The target is a bacterial DUF5678 domain-containing protein.

Target sequence: MQTMSMSSDFDLTAFAEKAERIYAERYKADFEKLYHGKIVAIEPESGECFLGDSKMAAAISAKKRFPGGVFHFIRVGHQAMYKRR

Starting nanobody, numbered sequentially along the chain like the target: QVQLQESGGGLVQTGGSLRLSCKASGRTFSIDRMAWSRQAPGKQREFVASIDWSDGKTYYSGSVKGRFTVSRDNAKETVYLQMNDLKPEDSAVYYCAAYLRYRGSGGFHVYPYWGRGTQVTVSS

Here is the predicted structure of the unmutated complex.
Amino acid sequence: MQTMSMSSDFDLTAFAEKAERIYAERYKADFEKLYHGKIVAIEPESGECFLGDSKMAAAISAKKRFPGGVFHFIRVGHQAMYKRR
Amino acid sequence: QVQLQESGGGLVQTGGSLRLSCKASGRTFSIDRMAWSRQAPGKQREFVASIDWSDGKTYYSGSVKGRFTVSRDNAKETVYLQMNDLKPEDSAVYYCAAYLRYRGSGGFHVYPYWGRGTQVTVSS
Repeated sequence: MQTMSMSSDFDLTAFAEKAERIYAERYKADFEKLYHGKIVAIEPESGECFLGDSKMAAAISAKKRFPGGVFHFIRVGHQAMYKRR
Repeated sequence: QVQLQESGGGLVQTGGSLRLSCKASGRTFSIDRMAWSRQAPGKQREFVASIDWSDGKTYYSGSVKGRFTVSRDNAKETVYLQMNDLKPEDSAVYYCAAYLRYRGSGGFHVYPYWGRGTQVTVSS
């Protein structure tokens, strides 16, 4: 059984897509009403997220919970220029 | 450390009413706001209602506005959702959310917590 041996290209793409699905399914509807403009750090393996005023603030919170973790960052709200991670 | 305890779900006829409650228990944190969301099978989770803890300001989704009322009891750290004129499309698992504020470096920090949910089923 192998959980972490996938190619780096596949892992990075799958990681970001999973994080975006989790955000859309669990958090986006609430956060856009309640926390517009905040930064969300998402840990896709657990599905947990962390809100802050900045990427740094969200990352600090995320790192305390998941030291050494890798996170995906989303700004709450519509971004006219948002196209890639 | 933080526990969210939802109650009040069940089976009700179309046009009926239910009142949900959710108590946040635990210590060492401030509540920024509490909220309700719901998820029906095969559908995305949707926002239902929220209440700001400091001033009691409320927000509602369009689908429930006028039928549902969110309220709070600050002393009991409890949020309520009064659901009137229920329709079959209101059937879902209803989740309580607490947005807890902590002091930390970098300013604003809010950690969302979700309850386990309570089933509401509205029969025709």

Every structure and binding outcome here is a prediction drawn from a modeled interface, not a measurement.

The first variant swaps P112→Q in the binder's CDR3 loop. Predicted affinity goes down relative to the starting design, which serves as the reference. P112 rests against C49, on a strand of the target. The glutamine variant cannot be placed on the target with confidence, so its contacts are unknown. Proline is compact and restricts the backbone, and a long, flexible, polar side chain may give up both the fit and the local loop shape. The reference stays.

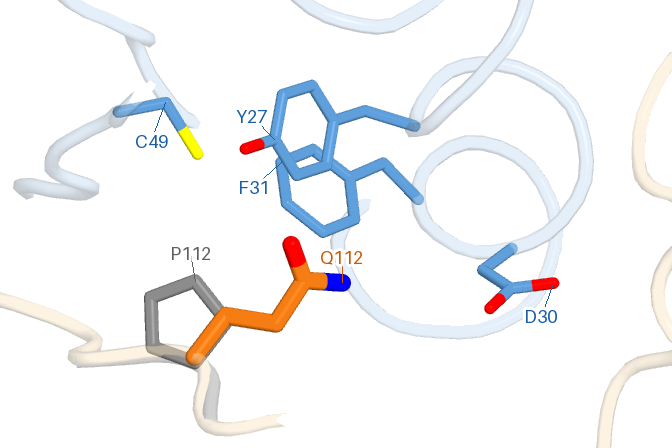
P112→Q laid onto the reference pose near target Y27, D30, F31 and C49, with the old side chain in gray, the new one in orange and target residues in blue. In every panel, a dashed line is a polar contact in that particular model; the discussion ignores those that don't recur across predictions.

The next variant combines G107→A and F108→H, both in CDR3. In the modeled complex, it binds less favorably than the reference. G107 only grazes target D53, while F108 lies against target Y35, K38, G52 and D53 and hydrogen-bonds to D53 through its backbone. No reliable binding geometry emerges for the variant. Alanine could restrict a turn that glycine allows, and histidine is more polar than phenylalanine, but the two effects cannot be separated. Neither swap is kept.

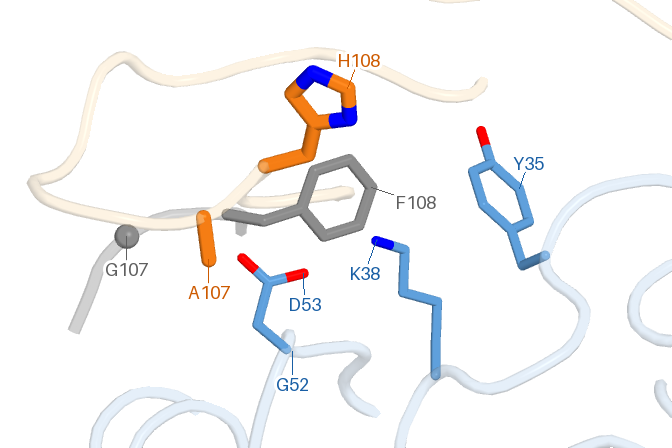
G107→A and F108→H laid onto the reference pose beside target Y35, K38, G52 and D53.

For S105→D, also in CDR3, the predicted verdict is a roughly equivalent binder. The serine has only a glancing contact with target I60, whereas the aspartate accepts a hydrogen bond from S61 on the same helix. Further along the loop, binder V110 loses its backbone hydrogen bond with target L51. The gain and the loss may cancel, which is a reason to inspect the whole loop after any swap. The reference is unchanged.

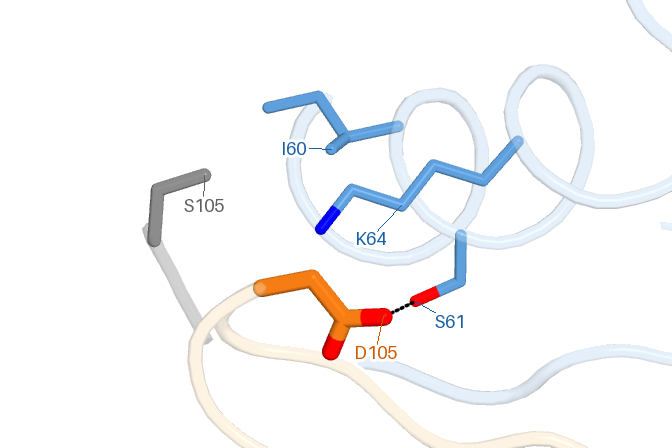
S105→D near target I60, S61 and K64.

With G106→D at the neighboring position, the binder is expected to hold the target about as tightly as the reference does. The glycine skims target D53 and A57, and the aspartate reaches I60. Meanwhile, binder H109 loses contact with target A57, and binder V110 loses both its side-chain contact and its backbone hydrogen bond with target L51. There is evidently room for a side chain at 106, but this one seems to trade old contacts for new. It is not carried forward.

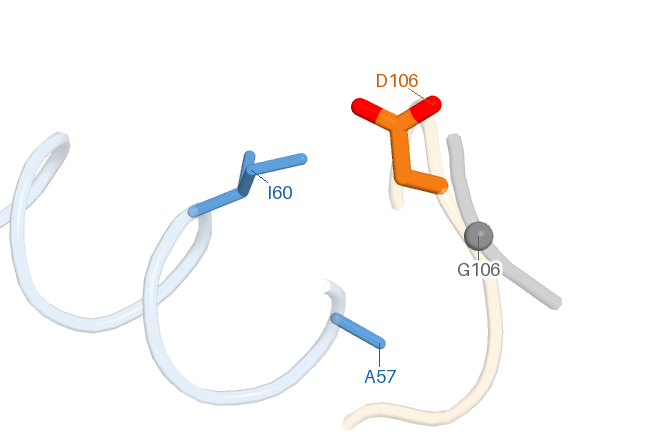
G106→D beside target A57 and I60.

Y99→F removes a hydroxyl group near the start of CDR3. Predicted affinity stays about the same. The tyrosine hydrogen-bonds to target D30 and sets its ring against F31, L34 and Y35. Phenylalanine keeps those ring contacts without the hydrogen bond, and binder framework residue W114 picks up a contact with D30. This suggests that the ring matters more than the hydroxyl, as might be expected against so nonpolar a patch. The reference keeps its tyrosine.

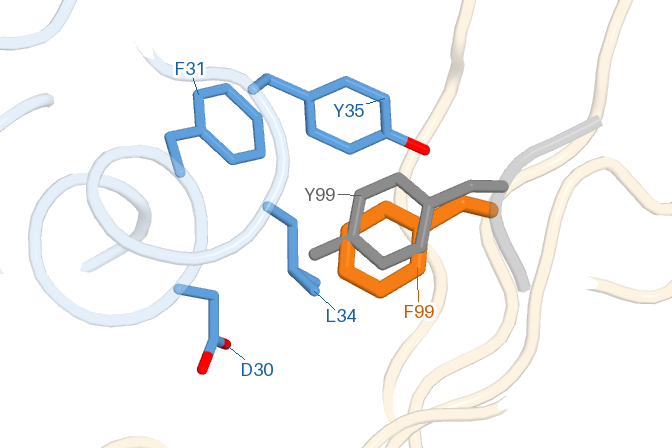
Y99→F among target D30, F31, L34 and Y35.

Next comes D32→W in CDR1. In the calculations, this variant engages the target less favorably than the reference. D32 forms a hydrogen bond with target Y35, a loop residue just past the end of a helix. With tryptophan there, the position of the nanobody on the target is uncertain. A bulky indole cannot accept a hydrogen bond as a carboxylate does, and it may also crowd the site. D32 remains.

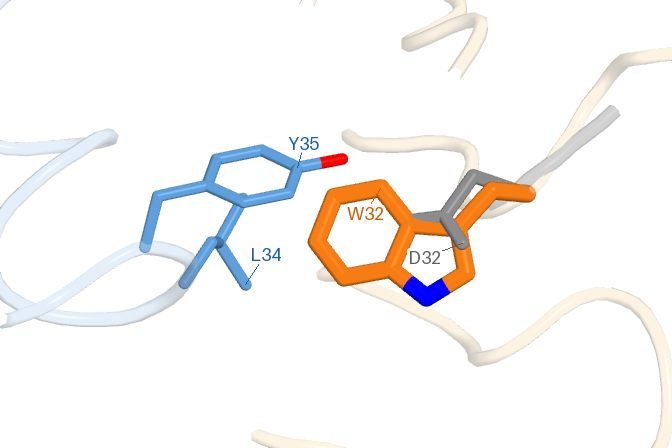
D32→W laid onto the reference pose near target L34 and Y35.

For Y99→R, the computed verdict is an impaired binder. Arginine could in principle pair with target D30, the tyrosine's hydrogen-bond partner, but the model finds no dependable arrangement of the complex. The swap also brings a positive charge to the spot where a ring meets target F31, L34 and Y35. Since phenylalanine is tolerated here, the likely lesson is that this position suits a nonpolar ring better than a charge. The swap is dropped.

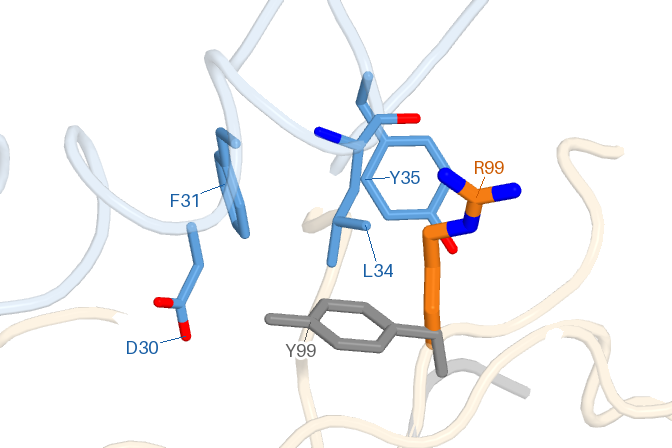
Y99→R laid onto the reference pose among target D30, F31, L34 and Y35.

S50→T adds a methyl group in CDR2, and the result is predicted to be a looser binder than the reference. The serine sits against target L34. Extra nonpolar surface might seem to suit a leucine, yet the variant yields no trustworthy model of the complex. Threonine's branch may be awkward in this space, although there are no new contacts to confirm that. The serine stays.

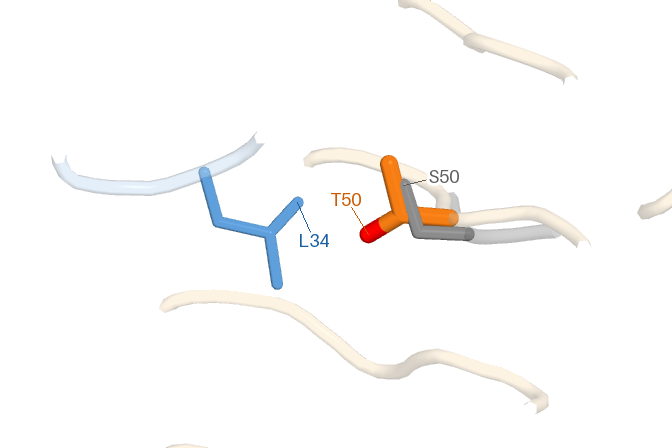
S50→T next to target L34.

The following variant pairs G106→Q with F108→V in CDR3. Predicted affinity goes up sharply. Where the glycine only brushes target D53 and A57, the glutamine extends to M56 and I60, whose nonpolar side chains can accommodate its methylene groups. Valine gives up the phenylalanine's contacts with target Y35, K38 and G52. However, it still touches D53, keeps the hydrogen bond from its backbone to that residue, and adds another that joins the two backbones.

Elsewhere, binder H109 gains contact with target I60 and binder W114 with target F31, while binder Y99 loses its hydrogen bond to target D30. The loop appears to settle more closely against the target, though this variant alone cannot divide the credit between the swaps. Both are carried forward in the new reference.

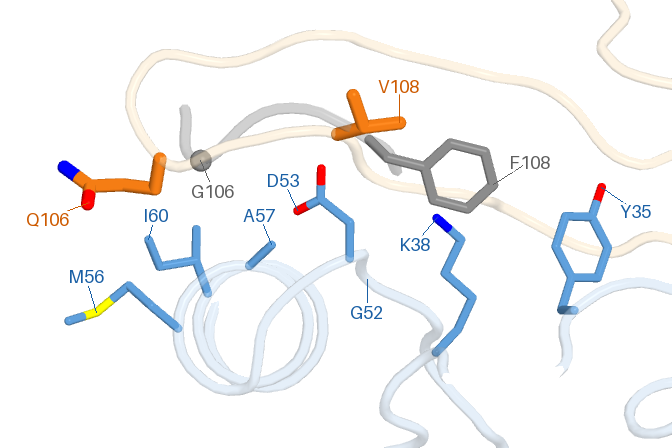
G106→Q and F108→V with target Y35, K38, G52, D53, M56, A57 and I60.

R33→K keeps a positive charge in CDR1 but changes its shape. In the modeled complex, the variant binds more favorably than the reference. The arginine lies against target L34 and Y35, hydrogen-bonding to the backbone of L34 and to Y35. Lysine retains the packing but neither hydrogen bond, and binder W114 loses its contact with target F31. These losses do not explain the gain, though the slimmer side chain may simply fit more easily. This variant becomes the reference.

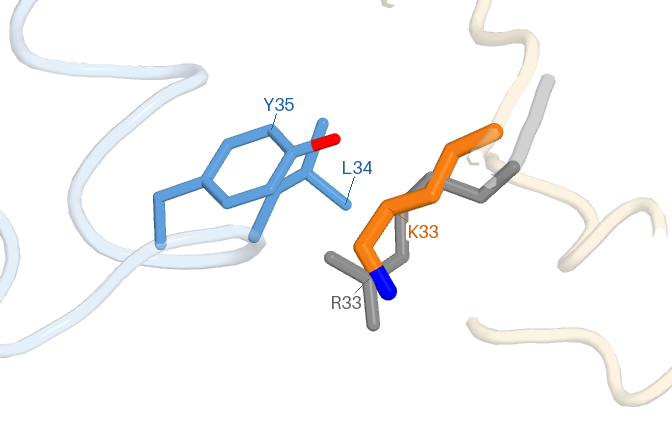
R33→K against target L34 and Y35.

For D32→Y in CDR1 together with P112→Y in CDR3, the predicted verdict is a severely impaired binder. In the current reference, D32 still hydrogen-bonds to target Y35, and P112 now nestles against target F31 and L51. The variant cannot be positioned reliably. Each swap puts a large ring in place of a small residue, and each position has already fared poorly with a different replacement, so either or both could be responsible. Neither is kept.

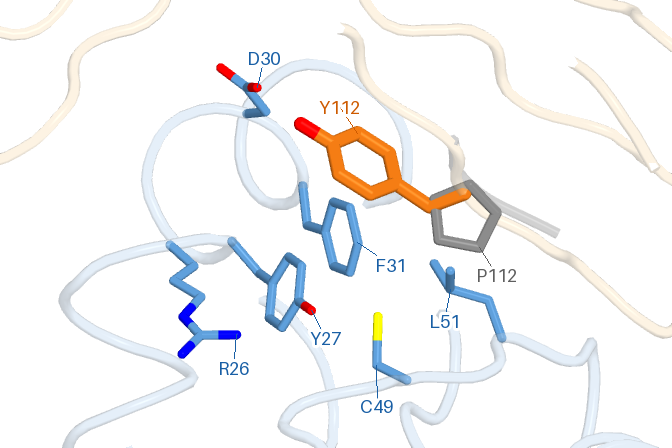
P112→Y laid onto the reference pose near target R26, Y27, D30, F31, C49 and L51.

With D32→L in CDR1 and S50→H in CDR2, the binder is expected to be far looser than the reference. Leucine is close to aspartate in shape but cannot make its hydrogen bond to target Y35. Histidine is much bulkier than the serine, which at this stage only grazes target L34. The bound arrangement is unresolved, so lost bonding at 32 and crowding at 50 are both just possibilities. The reference stands.

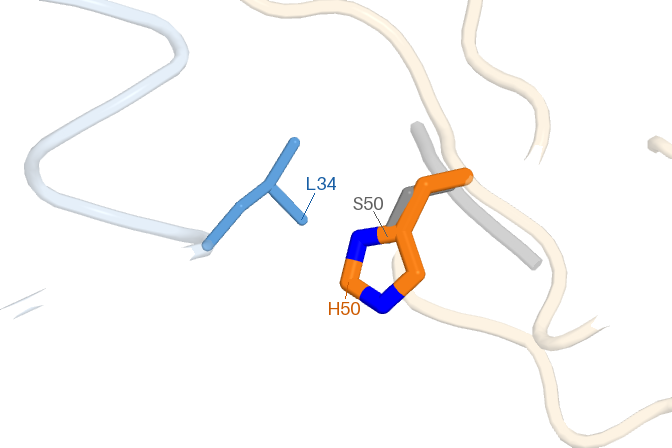
S50→H next to target L34.

Another variant joins S50→D in CDR2 with Y111→W in CDR3. Predicted affinity goes down steeply. The aspartate makes fuller contact with target L34 than the serine does, but this sets a negative charge against a hydrophobic side chain. Binder Y111 touches target S61 and hydrogen-bonds to it. Tryptophan keeps the contact and reaches target F50, but loses the bond. The poorly matched charge, the missing bond or both may outweigh the added surface. Both swaps are discarded.

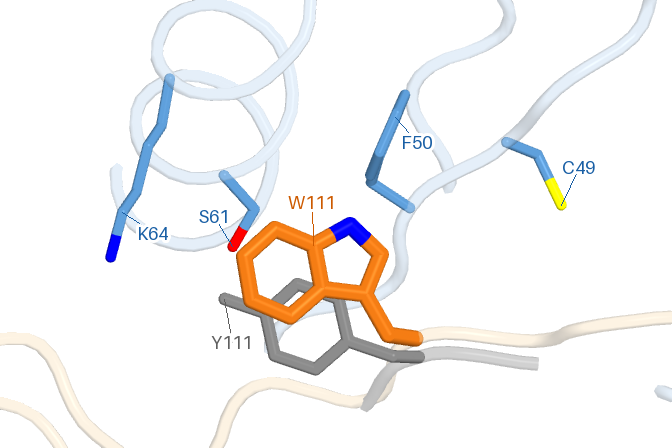
Y111→W near target C49, F50, S61 and K64.

V108→F restores the original CDR3 residue while leaving Q106 in place. In the calculations, this variant binds far less favorably than the reference. The ring regains its contacts with target Y35, K38 and G52, but the backbone at 108 no longer hydrogen-bonds to target D53. Binder Q106 also loses contact with target M56, binder Y111 loses its hydrogen bond to target S61, and binder P112 shifts from target L51 to C49.

This swap isolates position 108 and shows that valine matters in the current design. The smaller side chain probably lets the backbone approach D53 and the rest of the loop seat well. It does not reveal how much Q106 contributes alone. V108 stays.

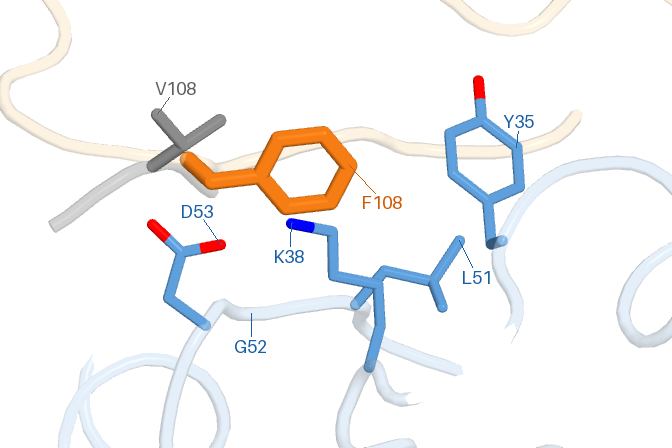
V108→F with target Y35, K38, L51, G52 and D53.

For V110→Y in CDR3, the computed verdict is an improved binder. The valine touches target Y35 and L51 and shares a backbone hydrogen bond with L51. Tyrosine keeps all of this and extends to target K38, G52 and D53, while binder Y111 loses its packing against target S61 and binder P112 its contact with target L51.

The new ring covers the patch that F108 occupies in the starting design. That surface appears to welcome an aromatic side chain, and supplying it from 110 leaves V108 in place to bond with target D53. This variant becomes the reference.

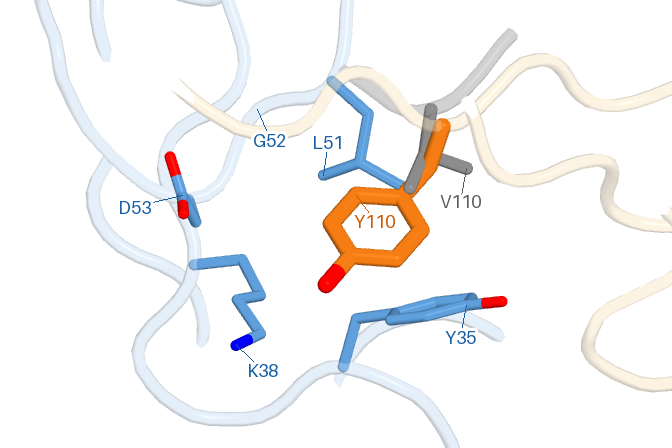
V110→Y against target Y35, K38, L51, G52 and D53.

With K33→R in CDR1 and Y99→I in CDR3, the result is predicted to be a much looser binder than the reference. Arginine keeps the contacts with target L34 and Y35 and recovers a hydrogen bond to Y35. Isoleucine touches only Y35, giving up the tyrosine's contacts with target F31 and L34. Binder S50 and Y59 gain contact with L34, and binder P112 with F31, apparently without making up the difference. Losing the ring is a plausible cause, but arginine at 33 has also fared worse than lysine before, so the blame cannot be assigned to one swap. Neither is kept.

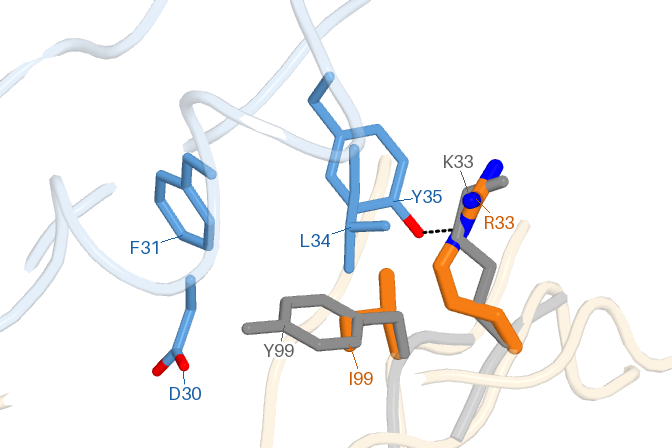
K33→R and Y99→I with target D30, F31, L34 and Y35.

The best design overall carries R33→K, G106→Q, F108→V and V110→Y. It is predicted to bind far better than the starting nanobody, and its interface is modeled with confidence.

Final sequence: QVQLQESGGGLVQTGGSLRLSCKASGRTFSIDKMAWSRQAPGKQREFVASIDWSDGKTYYSGSVKGRFTVSRDNAKETVYLQMNDLKPEDSAVYYCAAYLRYRGSQGVHYYPYWGRGTQVTVSS

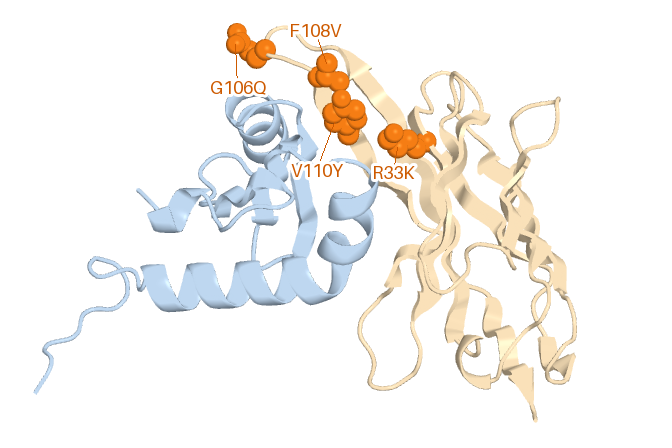
The final complex, with the target in pale blue, the binder in pale orange and the side chains that differ from the start as orange spheres.

The predictions favor a binder whose CDR3 lies closely along the target from L51 to D53. That calls for a small side chain such as valine at 108, with its backbone bonded to target D53, and an aromatic one such as tyrosine at 110, covering target Y35, K38, L51 and G52. On the adjoining target helix, binder Q106 meets M56 and I60, and binder H109 hydrogen-bonds to S61 and the backbone of A57, though the separate value of each is untested.

Around target F31, L34 and Y35, the models prefer a ring at binder position 99, either tyrosine or phenylalanine, with lysine rather than arginine at 33 and aspartate at 32 to bond with Y35. The binder's framework completes the interface: R45 forms a salt bridge with target D30, F47 lies against target D30, K33 and L34, and W114 meets target Y27.

The predictions argue against phenylalanine at 108 in this loop, arginine at 99, and replacing D32, S50 or P112, since every variant that alters one of these fares worse, whether alone or with a second swap. An added contact or hydrogen bond does not by itself raise predicted affinity here, so each swap is best judged by how the whole interface fits afterward.